The target, a lysozyme inhibitor LprI family protein from an unclassified Microcoleus (possibly one domain of it): MAQQLNCDRPQGDVEVRACIRLRYELADKRLNDVYKQLIAKLSKEEKALLSESQLGWIKVRDNTCEFEVYRNRGGTGYQGFLNECLERMTKQRTAELEKYFKER

The starting design, a 74-residue minibinder: MKKREIPTKEDEKLAKKALKYVKEGEMTKAYYIYKALLASEGKKYADALTEVMNKQPLFTVEERWEKVLELIAQ

Structure prediction before any mutation:
Amino acid sequence: MAQQLNCDRPQGDVEVRACIRLRYELADKRLNDVYKQLIAKLSKEEKALLSESQLGWIKVRDNTCEFEVYRNRGGTGYQGFLNECLERMTKQRTAELEKYFKER
Amino acid sequence: MKKREIPTKEDEKLAKKALKYVKEGEMTKAYYIYKALLASEGKKYADALTEVMNKQPLFTVEERWEKVLELIAQ
Repeated sequence: MAQQLNCDRPQGDVEVRACIRLRYELADKRLNDVYKQLIAKLSKEEKALLSESQLGWIKVRDNTCEFEVYRNRGGTGYQGFLNECLERMTKQRTAELEKYFKER
Repeated sequence: MKKREIPTKEDEKLAKKALKYVKEGEMTKAYYIYKALLASEGKKYADALTEVMNKQPLFTVEERWEKVLELIAQ
């Protein structure tokens, strides 16, 4: 089945929301790529610290975004708002990990 | 749902997938598997899983998932 999602010009609310979800998914993939690169450079002790930090951060991201968009629960825009929050926080974390990577 | 102390074959499948995700750096996907395993009806299993995943600083997250698979295999 052709996916046929063009996020330069999404058509209608369904495609707009799908594109917002895709932006978050791509941000999460980039974060995971940067995390993998950074982990590979670390000692065992540093790996333990960073991996635990990453698990904790994912919990913070998810809970913070659910809190931020809570008033929109049940509405048609809810998933879009949630994914936009997730994308924003994920990009911020990626920038933090890229800084660690450059400094090592 | 019945009370179980012993993980199921589905739990084993999920834990193997979580370990694969951790090795690939896919930490969000691994985290969601952890949440799914915690939601199991077996409180004693869920408590043991929590203990393995909270051991710091001795284990990396990858090592903790390896230990989870050992728990499931018994």

The site lay on the target's helices, between Y24 and D62. It combined a nonpolar patch (Y35, L55, I58) with acidic residues (D28, E52, D62) and basic ones (K36, K44, K47, K59, R61). The binder initially met it with loop residue E26, with M27, T28, Y31 and Y32 of helix 2, and with a stretch running from the end of helix 3 into helix 4. All structures and binding changes described here came from computation, and none was checked by experiment. Substitutions always refer to the binder, and each mutant was compared with the parent sequence, the best design at that point.

The first mutant combined E to D at position 24, M to Y at 27 and E to R at 63, and the predicted effect was strongly negative. No reliable pose emerged. In the parent, M27 had rested on the target's Y35 and Q54, E63 had formed a salt bridge with target K44, and E24 had only grazed target K36. A bulkier ring and a reversed charge were both plausible causes.

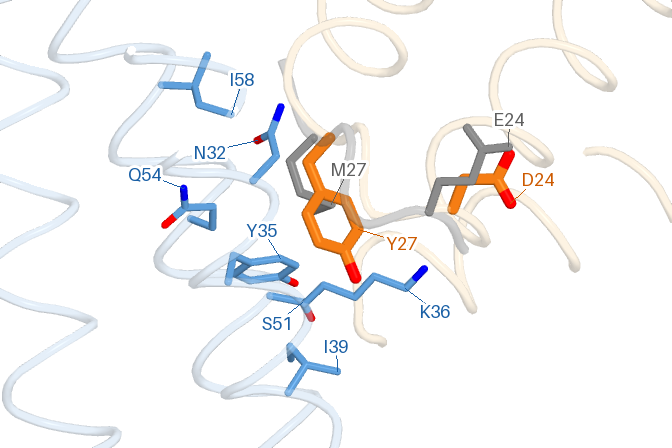
M to Y at 27 and E to D at 24, laid onto the parent's pose near target Y35, K36 and Q54, with old side chains gray, new ones orange and target residues blue. Dashes in these pictures mark polar contacts in a single prediction; the text goes by what most predictions agree on, which may be fewer bonds.

K to Q at position 23, Y to L at 32 and R to F at 64 together had a negative predicted effect, again without a dependable pose. Binder Y32 had hydrogen-bonded to target D62, and binder R64 had paired with target E52. Neither leucine nor phenylalanine can supply such polar bonds, which may explain the loss. The binder's K23 had made little contact.

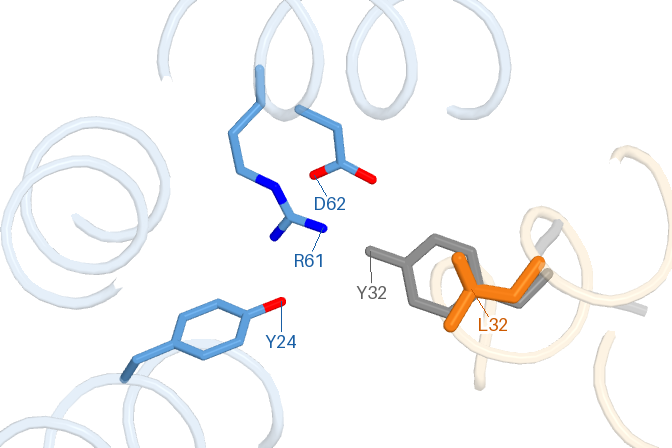
Y to L at 32, with target Y24, R61 and D62.

For E to L at position 41 with L to K at 69, the predicted effect was strongly positive. Neither position held a steady target contact before or after, but the interface shifted. Binder E26 left the like-charged target D28, gave up its hydrogen bond to target N32 and formed a salt bridge with target K36. Binder M27 gained a backbone hydrogen bond to N32 and packing against target S51, while binder T28 lost its bond to target R61. Trading repulsion for attraction probably helped, although the contacts did not reveal how distant substitutions brought it about. This mutant became the parent sequence.

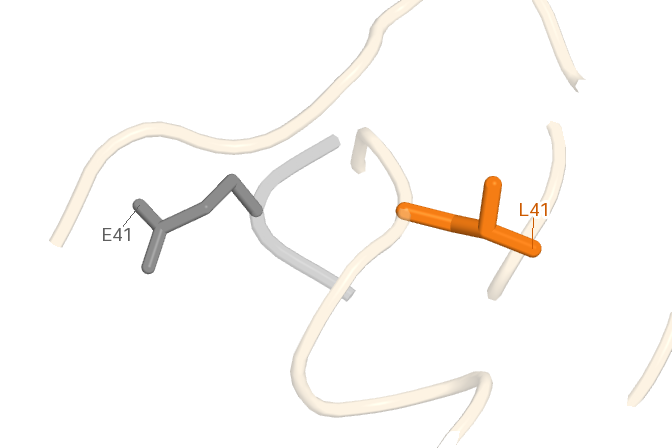
E to L at 41, with the old binder laid onto the new pose and no target residue close enough to draw.

Changing P to I at position 57 and L to K at 58 was predicted to be neutral, and the parent was kept. At this end of helix 3, the proline had lain against target A48 and S51, whereas isoleucine leaned on target K47. The leucine's packing on target K44 and K47 dwindled to a brush between the new lysine and K44. This edge of the interface appeared to tolerate some rearrangement.

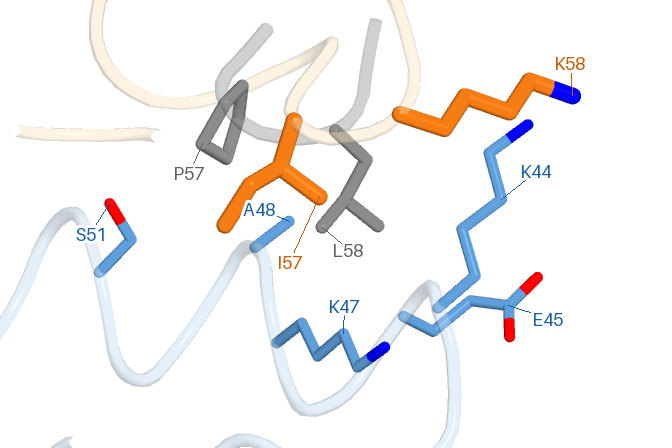
P to I at 57 and L to K at 58, with target K44, K47, A48 and S51.

A mutant with E to N at position 24, Y to E at 32 and M to L at 53 had a large negative predicted effect. The parent's Y32 had hydrogen-bonded to target R61 and D62 and packed on D62. Glutamate lost those contacts and put a negative charge beside D62, the likeliest source of harm. Binder L53 also only skimmed target L55, where methionine had packed, and position 24 stayed marginal.

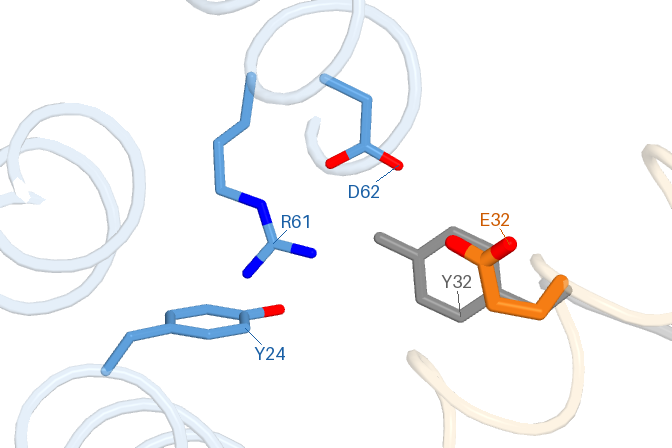
Y to E at 32, with target Y24, R61 and D62.

T to S at position 28, M to Y at 53 and P to A at 57 gave a strongly negative prediction, with no trustworthy pose. Binder T28 had hydrogen-bonded to target D28 and N32 and packed on D28. Serine keeps the hydroxyl but lacks the methyl group that may help seat it. Crowding by tyrosine near target L55, or loss of the proline's packing, could also have contributed.

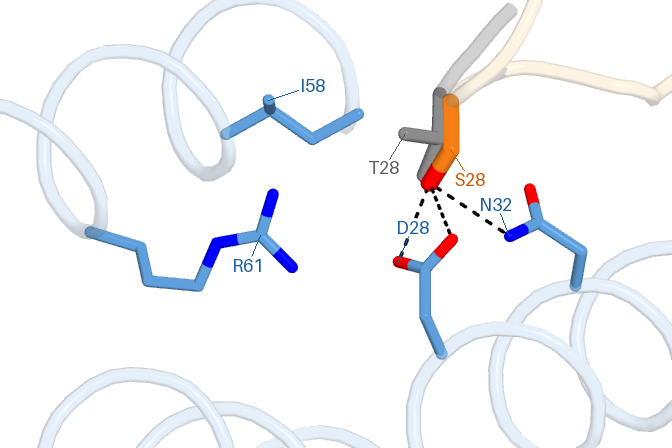
T to S at 28, with target D28, N32, I58 and R61.

With N to F at position 54, P to V at 57 and L to Y at 58, the predicted effect was neutral, so the parent stayed. The phenylalanine kept the asparagine's contact with target E52 and added one with target L55, while V57 and Y58 made no steady contact. Either the gain offset the losses, or this end of helix 3 contributed little.

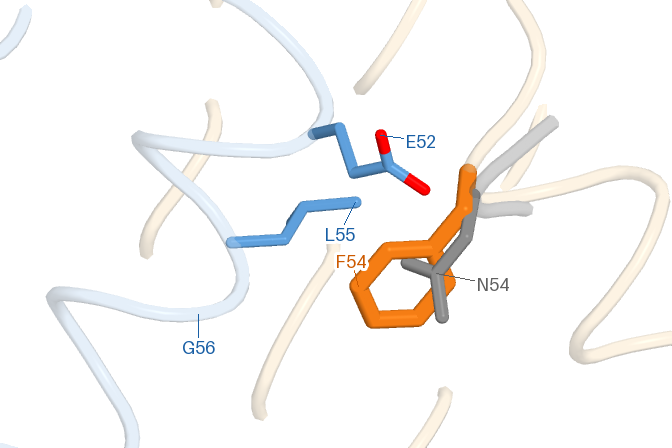
N to F at 54, with target E52, L55 and G56.

The predicted effect of E to M at position 24, E to D at 26 and P to K at 57 was strongly negative, and the complex could not be modelled with confidence. Aspartate keeps the charge of binder E26 but may be too short to reach target K36. The new lysine would also sit near target K44 and K47, inviting repulsion.

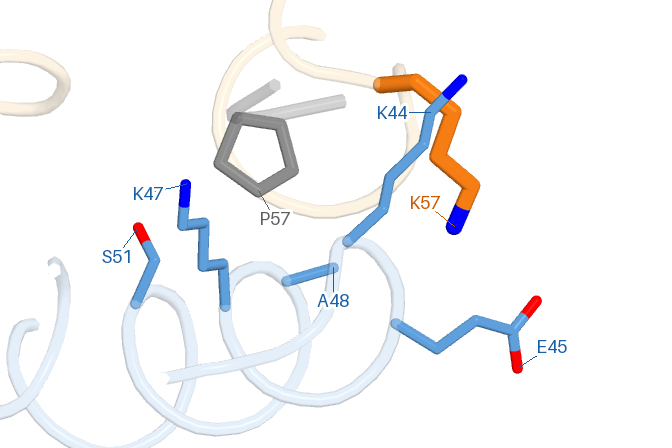
P to K at 57, laid onto the parent's pose, with target K44, K47, A48 and S51.

Next came M to F at position 27, Y to L at 32 and P to N at 57, with a large negative predicted effect. Phenylalanine kept the methionine's packing on target Y35, S51, Q54 and L55 and added target I58. However, L32 made no steady contact, N57 kept only target A48, and binder T28 exchanged its bonds to target N32 for one to target R61. Extra packing did not rescue the mutant, perhaps because the tyrosine's hydrogen bonds mattered more.

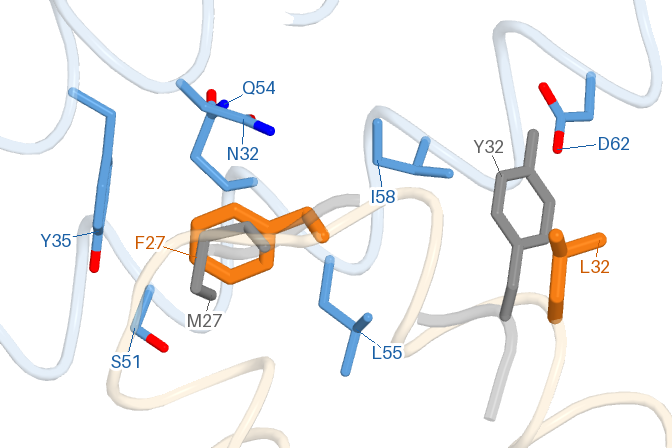
M to F at 27 and Y to L at 32, with target Y35, Q54, L55, I58 and D62.

Pairing E to K at position 26 with P to F at 57 was strongly negative in the prediction. The salt bridge to target K36 vanished, and the lysine scarcely reached target N32. Phenylalanine packed on target I39, K47 and S51, while binder L58 lost its contact with K47. Since position 57 had already accepted other nonpolar residues, the charge reversal was the stronger suspect.

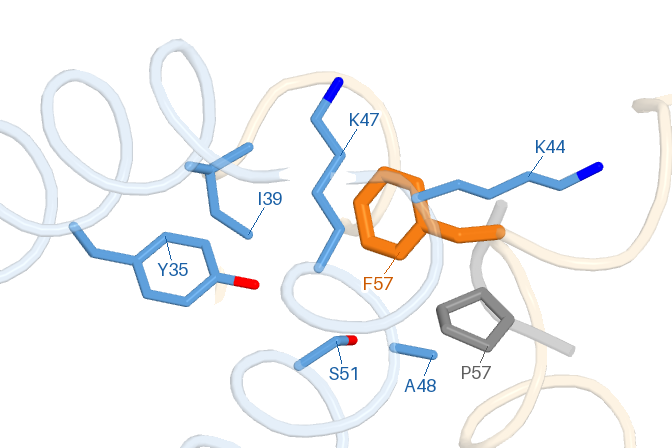
P to F at 57, with target I39, K47, A48 and S51.

K to Q at position 20 and G to S at 42 had essentially no predicted effect and were not kept. Neither position engaged the target before or after. Binder L58 lost its packing on target K47 here too, suggesting that this contact was dispensable.

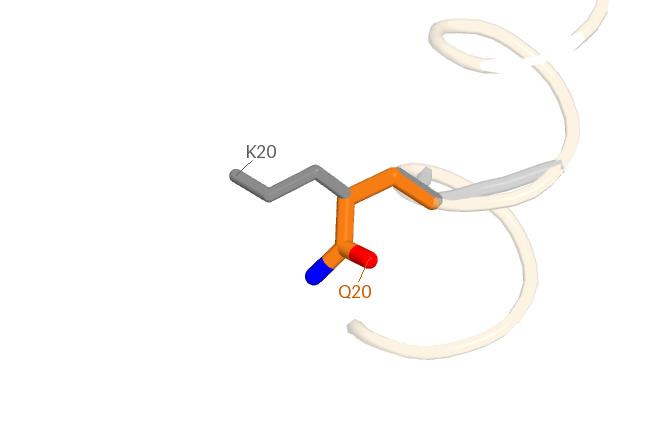
K to Q at 20, with no target residue close enough to draw.

For E to L at position 24, E to A at 26 and M to L at 27, the predicted effect was negative and large. No convincing pose was found. Alanine could not pair with target K36, and branched leucine may have fitted less well than flexible methionine among target Y35, S51, Q54 and L55.

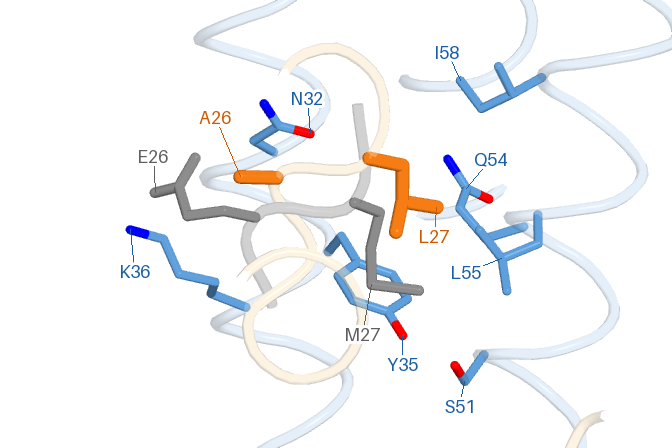
M to L at 27 and E to A at 26, with target N32, Y35, K36, Q54 and L55.

Three substitutions in helix 1, L to E at position 14, K to R at 16 and L to F at 19, had a positive predicted effect. None of these positions contacted the target steadily in either design, and the only change at the interface was binder L58 releasing target K47. The contacts therefore did not explain the gain, which may have come from the binder's own fold. All three passed into the parent sequence.

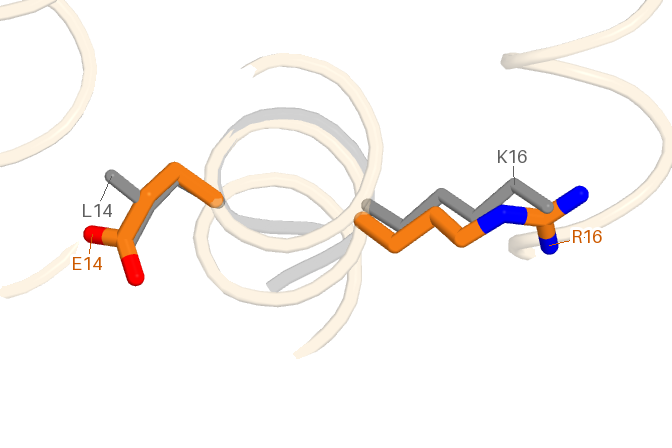
L to E at 14 and K to R at 16, with no target residue close enough to draw.

Replacing two neighbors, Y to Q at position 31 and Y to E at 32, produced a strongly negative predicted effect. Binder Y31 had spread over target I58 and K59, but glutamine reached only I58. Glutamate held none of the tyrosine's contacts with target R61 and D62. New packing elsewhere, including binder V22 on target L55, apparently could not replace the two rings.

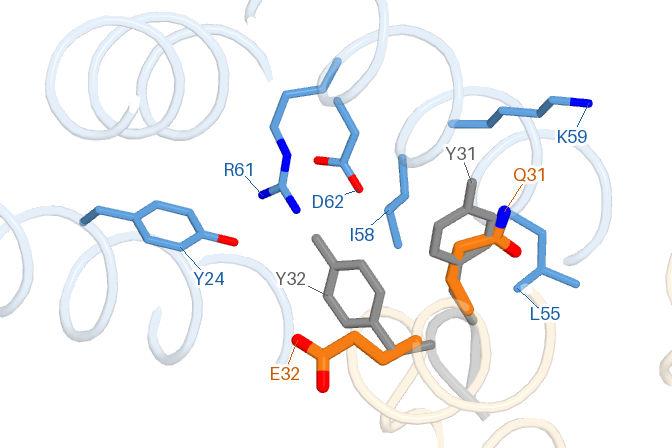
Y to Q at 31 and Y to E at 32, with target I58, K59, R61 and D62.

G to V at position 25 with Y to V at 31 was also predicted to be strongly negative, and yielded no reliable pose. The loop glycine had lightly touched target N32, Y35 and K36, and a side chain there might strain the turn or crowd the target. At 31, valine was probably too short to cover target I58 and K59.

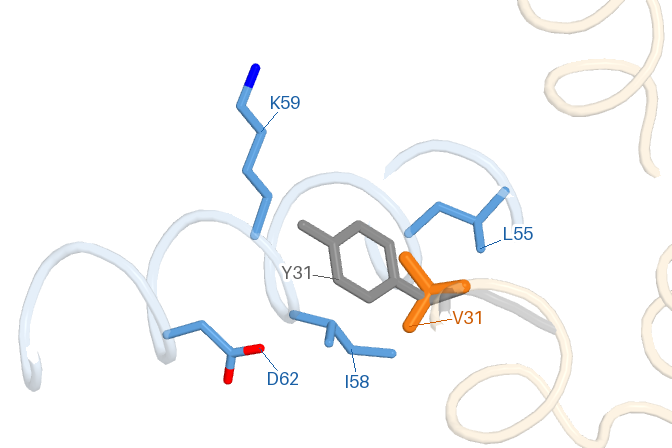
Y to V at 31, laid onto the parent's pose, with target L55, I58, K59 and D62.

A large negative predicted effect followed G to N at position 25, Y to F at 32 and L to K at 58. The asparagine packed on target Y35, and K58 merely brushed target K44, as it had in an earlier neutral mutant. Phenylalanine, lacking only the tyrosine's hydroxyl, lost all steady contact with target R61 and D62. That pointed to the hydroxyl as important, although losing the glycine may have shared the blame.

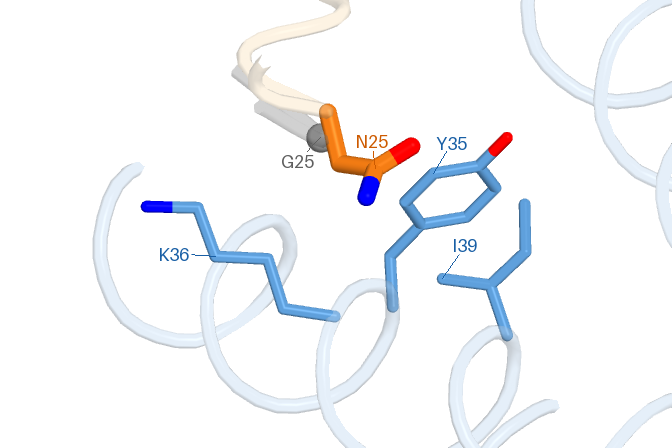
G to N at 25, with target Y35, K36 and I39.

The mutant carrying L to I at position 38, Y to I at 45 and E to F at 51 had a positive predicted effect. These positions in helices 2 and 3 had no steady target contact before or after. Elsewhere, binder K55 gained a salt bridge with target E52, and binder P57 packed on target S51. The substitutions may have adjusted how helix 3 sat, though no single one could be credited. All three were kept.

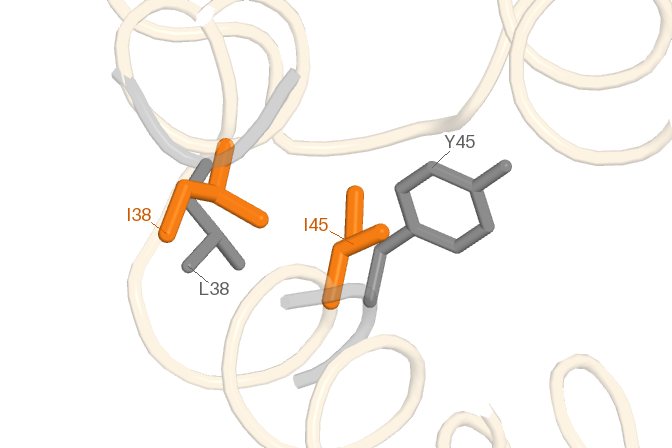
L to I at 38 and Y to I at 45, with no target residue close enough to draw.

That mutant was the best design overall, with a confidently modelled interface and a large positive predicted effect relative to the start: MKKREIPTKEDEKEARKAFKYVKEGEMTKAYYIYKALIASLGKKIADALTFVMNKQPLFTVEERWEKVKELIAQ

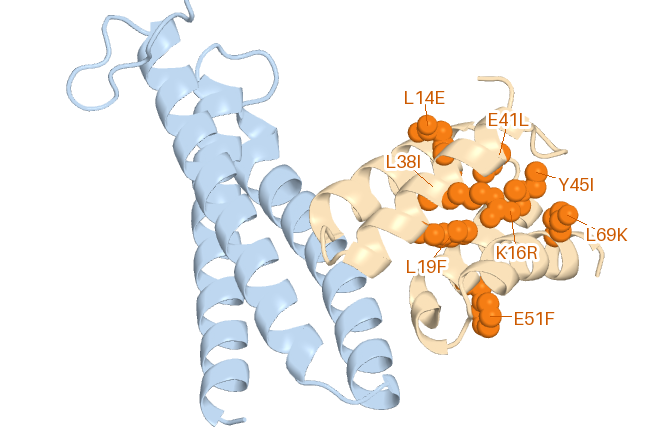
The final complex, with the target pale blue, the binder pale orange and side chains that differ from the start as orange spheres.

The predictions favored an interface carried by the binder's loop and helix 2. They favored glutamate at 26 to pair with target K36, flexible methionine at 27 against target Y35, S51, Q54 and L55, and threonine at 28 to hydrogen-bond with target D28 and N32. Tyrosine was preferred both at 31, over target I58 and K59, and at 32, where it bonded to target R61 and D62. Helix 3 added support through K55 opposite target E52, while positions 54, 57 and 58 accepted some variation.

Every mutant that altered binder positions 24 to 28, 31 or 32 had a negative predicted effect, though always with other substitutions present. The models thus argued against disturbing that loop, placing an acid beside target D62 or a base at binder position 26, and removing the hydroxyl at 32. All the predicted gains came from positions without steady target contact, so the predictions favored preserving the contact residues and varying the scaffold behind them.